# Side-chain preferences of an antibody against an archaeal MIP18 family-like protein

The site poses a problem of mixed chemistry: lysines and an arginine lie among small and hydrophobic residues, so a binder must accommodate positive charge while covering nonpolar surface. The target is a MIP18 family-like domain-containing protein from Archaea, and the binder is an antibody Fv. The structures and binding effects described here are plausible, but all are computed and none is measured.

Target sequence: MNKKQLTRKIAKIIGNWKDVHDDKVFFERDYVKKIEVDPSGTVFLTIKPSRPHCPCCLLNLKKLSKKLRSNKQIHSVNFTIIDVPEPHRWMQILND

Starting antibody: VH: DVQLVESGGGLVQPGGSRKLSCSASGFTFSSYGMHWVRQAPEKGLEWVAYISSDGSDKYYADTVKGRFTISRDDPKNTLFLQMTSLRSEDTAMYYCVRGISHYGIDVMDFWGQGTTLTVSS VL: DIVMTQATSSVPVTPGESVSISCRSSKSVYEKFAMEFLYWFLQRPGQSPQLLIYRALDRASGVPDRFSGSGSGTAFTLTISRLEAEDVGVYYCMQADEGSYTFGAGTKLELK

This is the structural model for those sequences.
Amino acid sequence: MNKKQLTRKIAKIIGNWKDVHDDKVFFERDYVKKIEVDPSGTVFLTIKPSRPHCPCCLLNLKKLSKKLRSNKQIHSVNFTIIDVPEPHRWMQILND
Amino acid sequence: DVQLVESGGGLVQPGGSRKLSCSASGFTFSSYGMHWVRQAPEKGLEWVAYISSDGSDKYYADTVKGRFTISRDDPKNTLFLQMTSLRSEDTAMYYCVRGISHYGIDVMDFWGQGTTLTVSS
Amino acid sequence: DIVMTQATSSVPVTPGESVSISCRSSKSVYEKFAMEFLYWFLQRPGQSPQLLIYRALDRASGVPDRFSGSGSGTAFTLTISRLEAEDVGVYYCMQADEGSYTFGAGTKLELK
């Protein structure tokens, strides 16, 4: 699978991922700001969570990371979290 | 269930003005961008205007720029299209359409039944 | 000024057959995250348009799997396998970009 095909697959998984706080999926709410894939199979995601103080949003993103990593072409997932009070704490948990 | 009901059409003389309304129900109106799309008799679809959910972004087709103004009243769940300097080419069925965000581009997922505007002497 | 062309205006069809509808753009449609912002709508007789395919390839909720989208760049196809009588109507492609929404002229499917 080439880089374009992999990026589309990742975007479809992320975009169809359900939010924990309403019936909408991520592509409906503009939560995904950036998707990048490097040659090593590392996925870089920039995400604005729906609620900046909610542990459920963080847990949901961990589940998303696990789903993405079930793809053999994805070696790791690296989150950048924006518009939350303590983004480094989110990223410590999400990025291991 | 989602409903969009357009009104305010009818017969108008060239050069005249008209304001179309669209009443929305069955969803959180303030969370959605909205469109107007028109269809001339026995013709295809033409996008007319867009307004973002918070009202901060408005876009117009070149054929209507400077003559049409899209607006919204979120407490009343109502979308508007103010039309001025009307021409015979503006004769069409006007649809109110809900925008759905696809990665920051609001596209069209639900359409009203339309209201007919006829611009004729 | 992106132009969307549906070269075929009308196609006579018979239930059970497979049909393909073409859409071409004058330049590459907007692409984000490797997804082309090309959309297909069906307008059944006497009804408002409804969304069938979003971002070239993806079926909208409730749309049967006999509808499939394909293509990229400037050339796109909607394919209907095992066509049913209820599938008649006018099919429109549309490109979407920030402030830019352009429909094709439509392709009408009619029963023979």

Antibody residues are marked HC (heavy chain) or LC (light chain) and numbered sequentially along each chain, without an antibody numbering scheme. Residues with no chain label belong to the target. Each step edits the baseline, the best design so far, and is compared with it.

## The loops around the target's first helix

Step 1 combines LC Ala34Leu/Arg55Glu. In the starting design, LC Ala34 rests against target Lys4, Thr7 and Arg8, and both edited residues form hydrogen bonds with Arg8 that involve backbone atoms. Computed binding goes down, and the baseline stays. The variant has no reliable modelled placement. Leucine may be too bulky so close to the helix, but its effect cannot be separated from that of the charge reversal.

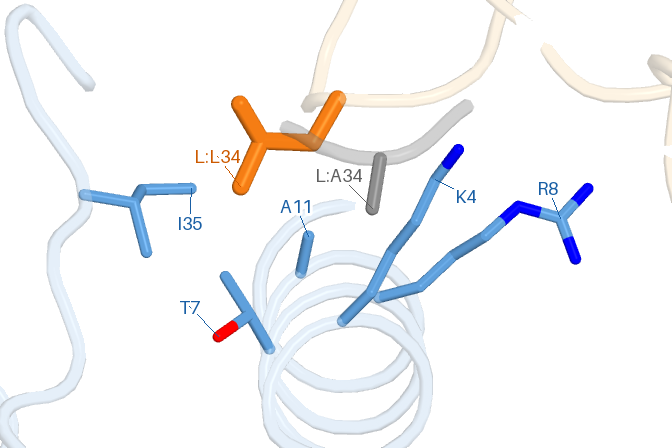
LC Ala34Leu near target Lys4, Thr7, Arg8 and Ala11, with the old side chain gray, the new one orange and target residues blue. Each close-up shows one of several predicted models, with close polar atoms joined by dashes; the text counts only contacts that most of the models share.

Step 2 makes HC Tyr103Phe/LC Phe33Met. HC Tyr103 hydrogen-bonds to the backbone of target Ala11 and Gly15, lies against Gly15, Phe27 and Val32, and shares a backbone-to-backbone hydrogen bond with Phe27. LC Phe33 covers Ala11 and the stretch from Val32 to Ile35. The pair is predicted to be damaging and is dropped. Its contacts cannot be read with confidence, and this step alone does not distinguish loss of the hydroxyl from loss of the ring.

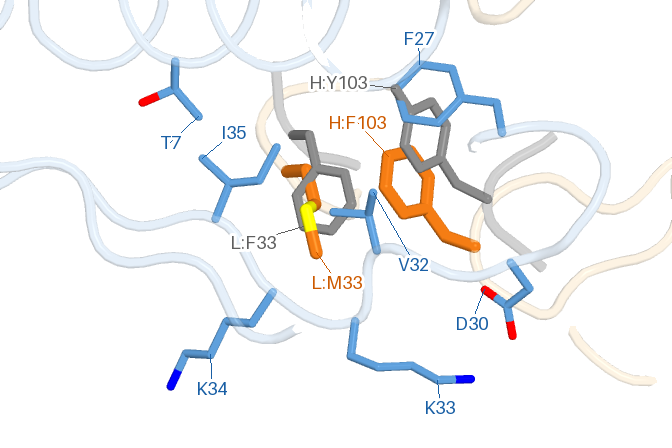
HC Tyr103Phe/LC Phe33Met with target Phe27 and Val32 through Ile35.

Step 3, HC Ile100Leu/Tyr103His, replaces the same tyrosine along with an isoleucine that touches target Glu28. Computed binding is essentially unchanged, so the baseline is retained. HC Leu100 makes no lasting contact, while HC His103 keeps only the packing and backbone bond with Phe27. Elsewhere, LC Met35 reaches Phe27 and LC Glu31 loses its salt bridge to Lys4. The preserved hold on Phe27 may explain why these losses cost so little.

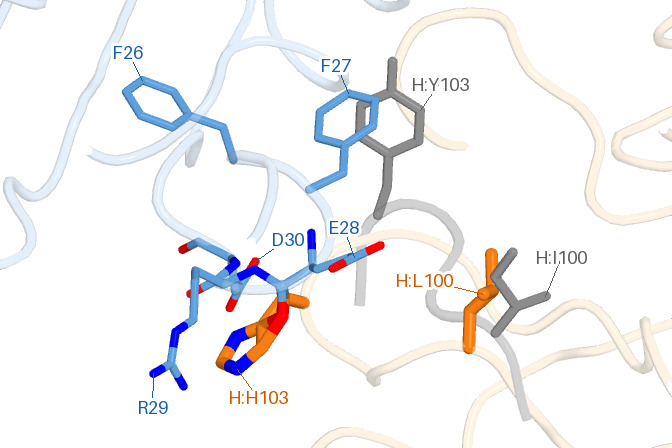
HC Ile100Leu/Tyr103His near target Phe27 and Glu28, with the old binder laid onto the new pose.

In step 4, LC Phe33Ile alone changes the ring that spans target Ala11 and Val32 through Ile35. Computed binding goes down sharply, and the edit is discarded. No dependable complex emerges. Hydrophobicity by itself appears insufficient here, probably because a short, branched side chain cannot bridge helix and strand as a broad, flat ring does.

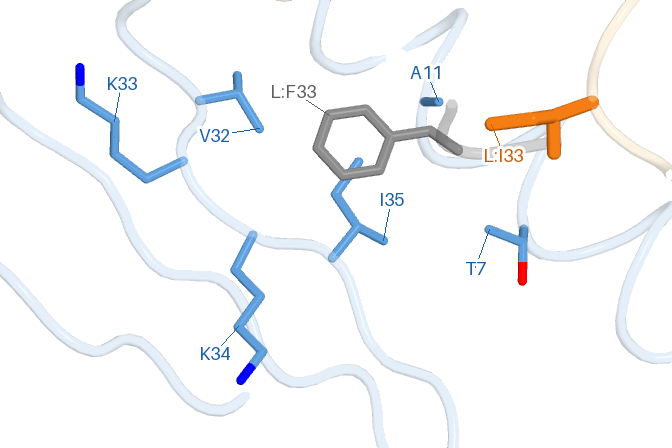
LC Phe33Ile near target Ala11 and Val32 through Ile35, with the variant laid onto the baseline pose.

Step 5 introduces LC Glu31Gly/Phe33Gln, replacing that ring and a glutamate that pairs with target Lys4. The variant is far inferior by the score and is set aside. Its position on the target is uncertain. A polar glutamine plausibly suits the nonpolar patch poorly, in line with step 4, although the glycine also removes a charge and may loosen the loop.

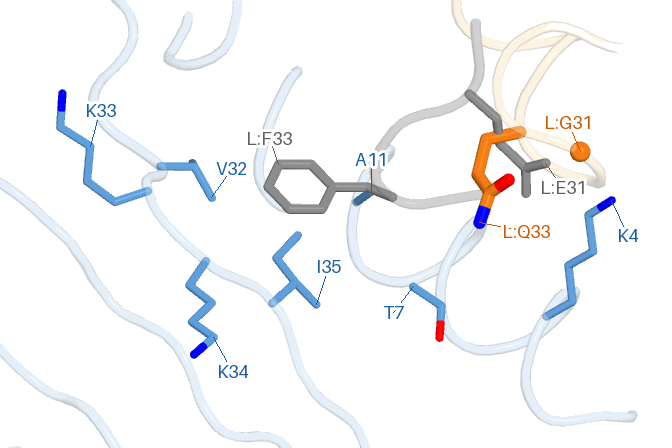
LC Glu31Gly/Phe33Gln near target Lys4, Ala11 and Val32 through Ile35, with the variant laid onto the baseline pose.

## The light chain facing Lys4 and Arg8

Step 6, LC Glu36Asp, shortens the other acidic side chain that forms a salt bridge with target Lys4. The edit is predicted to be tolerated, with no gain to carry forward. LC Asp36 has no persistent target contact. This salt bridge therefore seems dispensable, perhaps because it is exposed to water and the negative charge remains nearby.

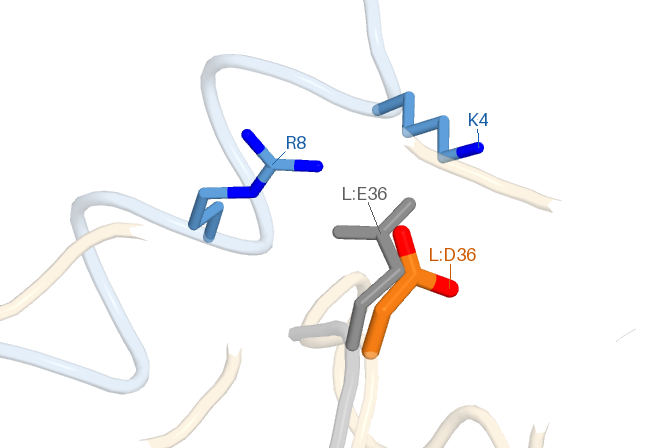
LC Glu36Asp with target Lys4 and Arg8.

Step 7 tests LC Leu57Arg in CDR-L2, where the leucine lies against target Arg8. The edit is predicted to be severely damaging, and the leucine stays. The model cannot place this variant with confidence. A likely reason is that a compact nonpolar contact gives way to a long, positively charged side chain next to another arginine.

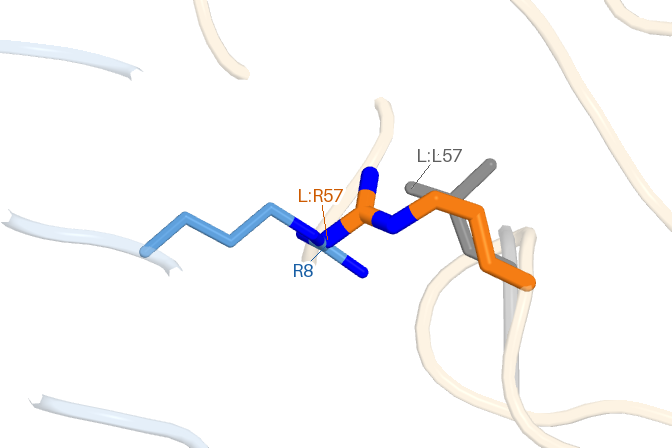
LC Leu57Arg beside target Arg8, with the variant laid onto the baseline pose.

Step 8, LC Glu31Phe/Leu57Tyr, puts aromatic rings in place of a partner of target Lys4 and a neighbour of Arg8. Computed binding falls steeply, leaving the baseline as it is. No trustworthy contacts are available, and either edit could be responsible. Together with step 7, the result is consistent with limited room at LC position 57.

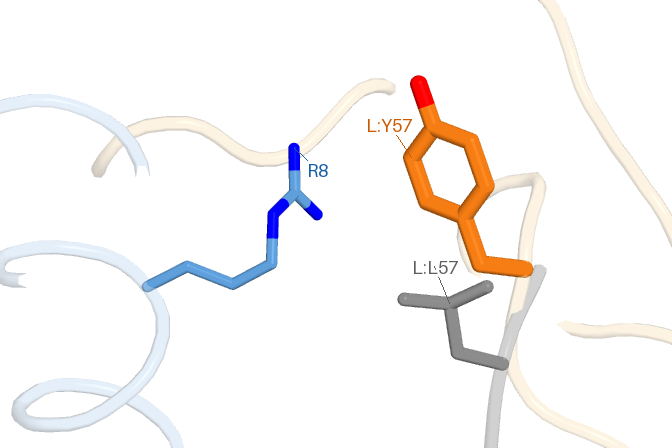
LC Leu57Tyr beside target Arg8.

In step 9, LC Phe33Leu/Glu36Trp replaces the ring over target Ala11 and Val32 through Ile35, plus one salt bridge to Lys4. By the score, the pair is greatly inferior, and it is not kept. The docking is again unresolved. Leucine may cover too little surface, as isoleucine seems to, but a bulky, uncharged tryptophan at LC position 36 could also contribute.

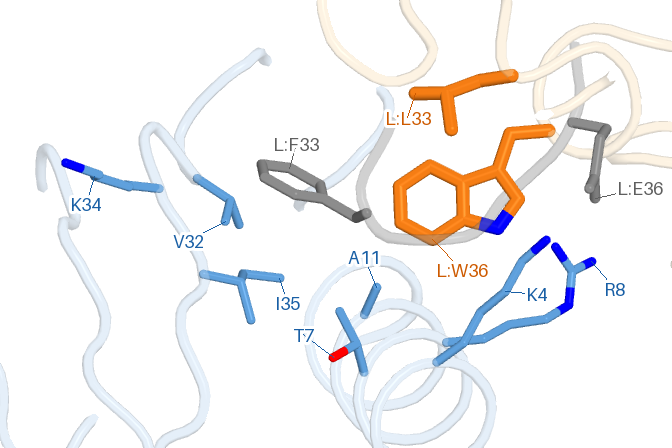
LC Phe33Leu/Glu36Trp near target Lys4, Ala11, Val32 and Ile35, with the variant laid onto the baseline pose.

## CDR-H3 beside Phe27 and Glu28

Step 10 applies HC Ser101Asn to a serine that touches target Glu28. Computed binding holds about level, and the baseline stands. HC Asn101 still meets Glu28, while HC His102 loses Phe27, HC Tyr103 stops packing against Gly15, and LC Glu31 loses its bridge to Lys4. Either small polar residue seems to fit, and the lost contacts apparently carry little weight.

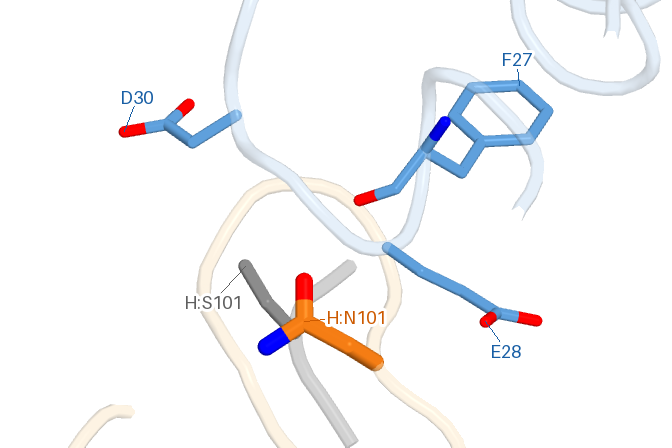
HC Ser101Asn with target Phe27, Glu28 and Asp30.

Step 11 pairs HC Ile100Ser/Tyr103Phe. The isoleucine touches target Glu28, and the tyrosine lies against Gly15, Phe27 and Val32 while making hydrogen bonds to the target backbone. The pair is predicted to be tolerated but does not displace the baseline. HC Ser100 has no stable contact. HC Phe103 preserves the packing and the backbone bond to Phe27, but loses the hydrogen bonds to Ala11 and Gly15. The hydroxyl thus appears optional, which suggests that LC Phe33Met is the more likely cause of the decline in step 2.

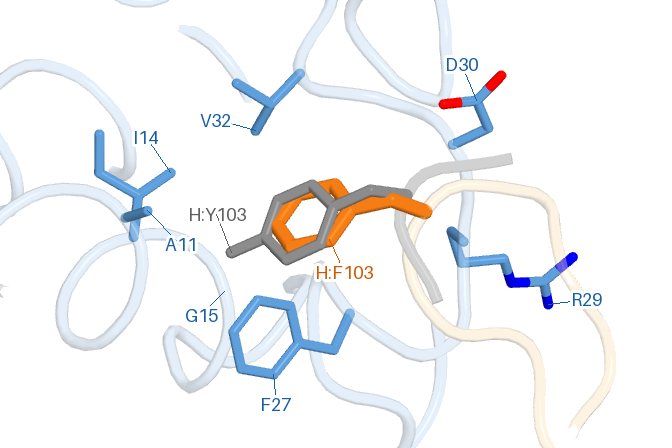
HC Tyr103Phe with target Ala11, Gly15, Phe27 and Val32.

Step 12, HC His102Gly, removes a side chain that rests on target Phe27. The variant is comparable by the score and is not adopted. HC Gly102 only grazes Phe27. As step 10 suggests, the histidine contact is probably peripheral.

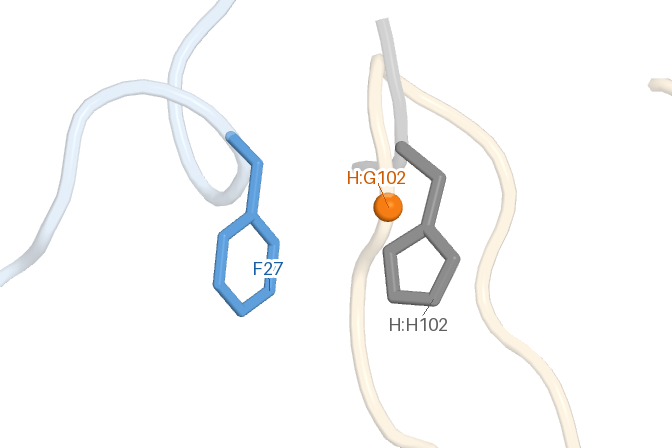
HC His102Gly beside target Phe27.

## LC position 35 and the helix surface

Step 13 makes LC Met35Phe, where the methionine contacts target Arg8 and Ala11. Computed binding goes up substantially, and this design becomes the baseline. The ring keeps both contacts and extends to Lys12 and Phe27. HC Tyr103 also gains packing against Ala11, while LC Ala34 loses its backbone hydrogen bond to Arg8. The likely benefit is fuller nonpolar packing: a rigid ring can lie along the hydrocarbon stems of arginine and lysine while meeting the target's own phenylalanine.

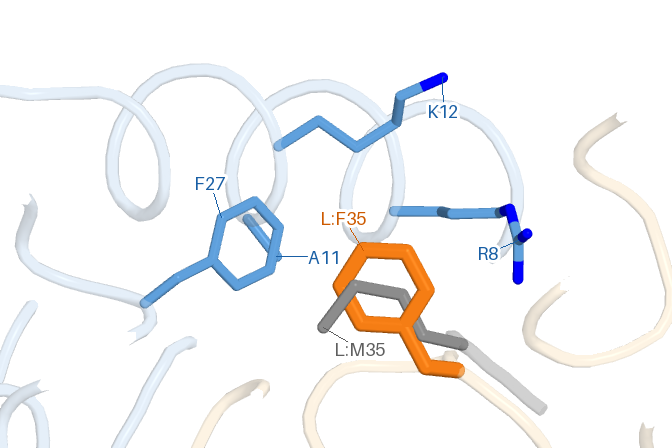
LC Met35Phe with target Arg8, Ala11, Lys12 and Phe27.

Step 14, LC Phe35Asn, exchanges the ring now touching target Arg8, Ala11, Lys12 and Phe27 for a small amide. The edit is predicted to be strongly damaging, so the phenylalanine remains. No convincing bound arrangement is found. The order of phenylalanine, then methionine, then asparagine suggests that this position rewards a large hydrophobic surface despite the charges around it.

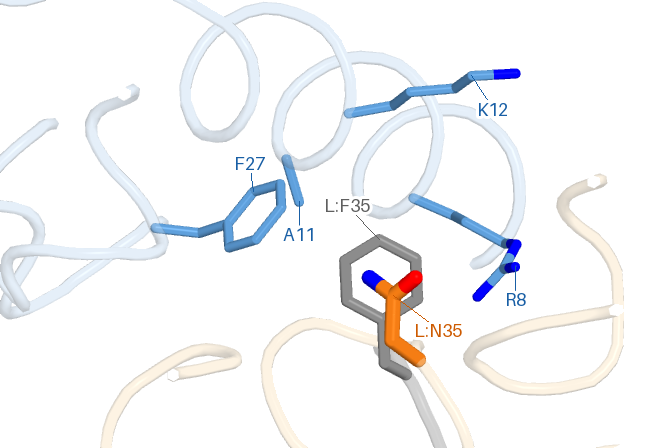
LC Phe35Asn with target Arg8, Ala11, Lys12 and Phe27.

## CDR-H3 positions 105 and 106

Step 15 combines HC Ile105Val/Asp106Thr, neither of which replaces a residue in steady contact with the target. The pair is predicted to be advantageous and enters the baseline. The new residues also stay clear of the target, so contacts do not explain the gain. An effect on loop shape is possible, and neither edit can be credited individually.

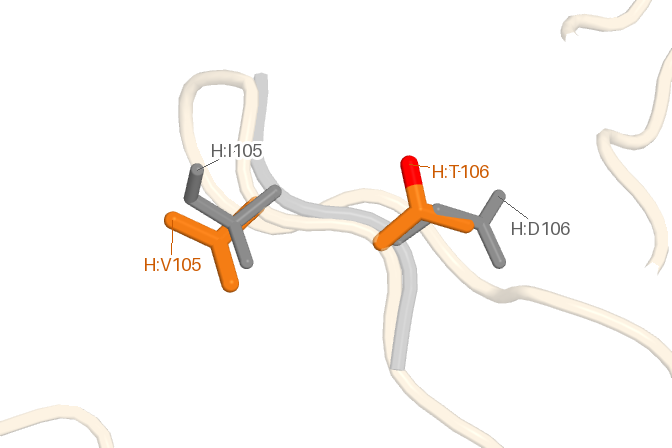
HC Ile105Val/Asp106Thr, with no target residue close enough to be drawn.

## The resulting design

The best design overall carries LC Met35Phe and HC Ile105Val/Asp106Thr. Its computed binding is far above that of the starting antibody, and its interface is modelled with confidence.

Final antibody: VH: DVQLVESGGGLVQPGGSRKLSCSASGFTFSSYGMHWVRQAPEKGLEWVAYISSDGSDKYYADTVKGRFTISRDDPKNTLFLQMTSLRSEDTAMYYCVRGISHYGVTVMDFWGQGTTLTVSS VL: DIVMTQATSSVPVTPGESVSISCRSSKSVYEKFAFEFLYWFLQRPGQSPQLLIYRALDRASGVPDRFSGSGSGTAFTLTISRLEAEDVGVYYCMQADEGSYTFGAGTKLELK

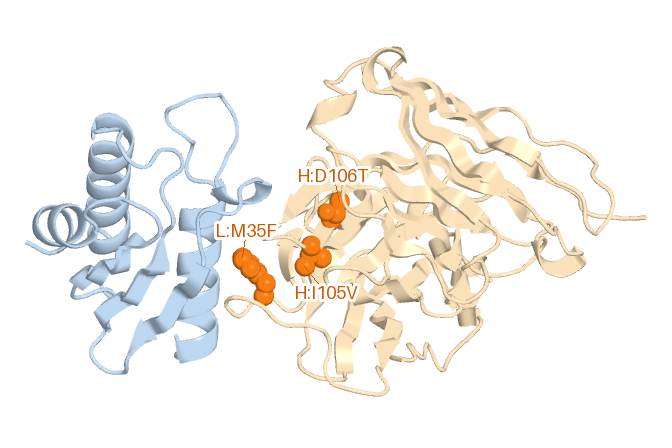
The whole final complex, with the target pale blue, the binder pale orange and the side chains that differ from the start as orange spheres.

## What the predictions favor at this site

The predictions favor a group of aromatic side chains on the target's nonpolar surface. Phenylalanine is preferred at LC position 33, against Val32 through Ile35, and at LC position 35, among Arg8, Ala11, Lys12 and Phe27. HC position 103 keeps its packing and backbone bond with Phe27 as tyrosine, phenylalanine or histidine, although only rings are tested there.

Around this group, the best design retains a small LC Ala34 against the helix and a compact LC Leu57 against Arg8. LC Glu31 and LC Glu36 pair with Lys4, and the untested LC Asp58 pairs with Arg8 and Lys12. Either bridge to Lys4 can disappear with little predicted cost, and HC positions 100 to 102 accept the substitutions tried. HC Val105 and HC Thr106 are favored as a pair, without direct contact.

The predictions argue against giving up the ring at LC position 33, placing a small polar residue at LC position 35, or putting positive charge at LC position 57. Larger side chains at LC positions 31, 34 and 36, tyrosine at LC position 57, and LC Glu31Gly and LC Arg55Glu also warrant caution, though each appears only within an unfavorable pair of edits.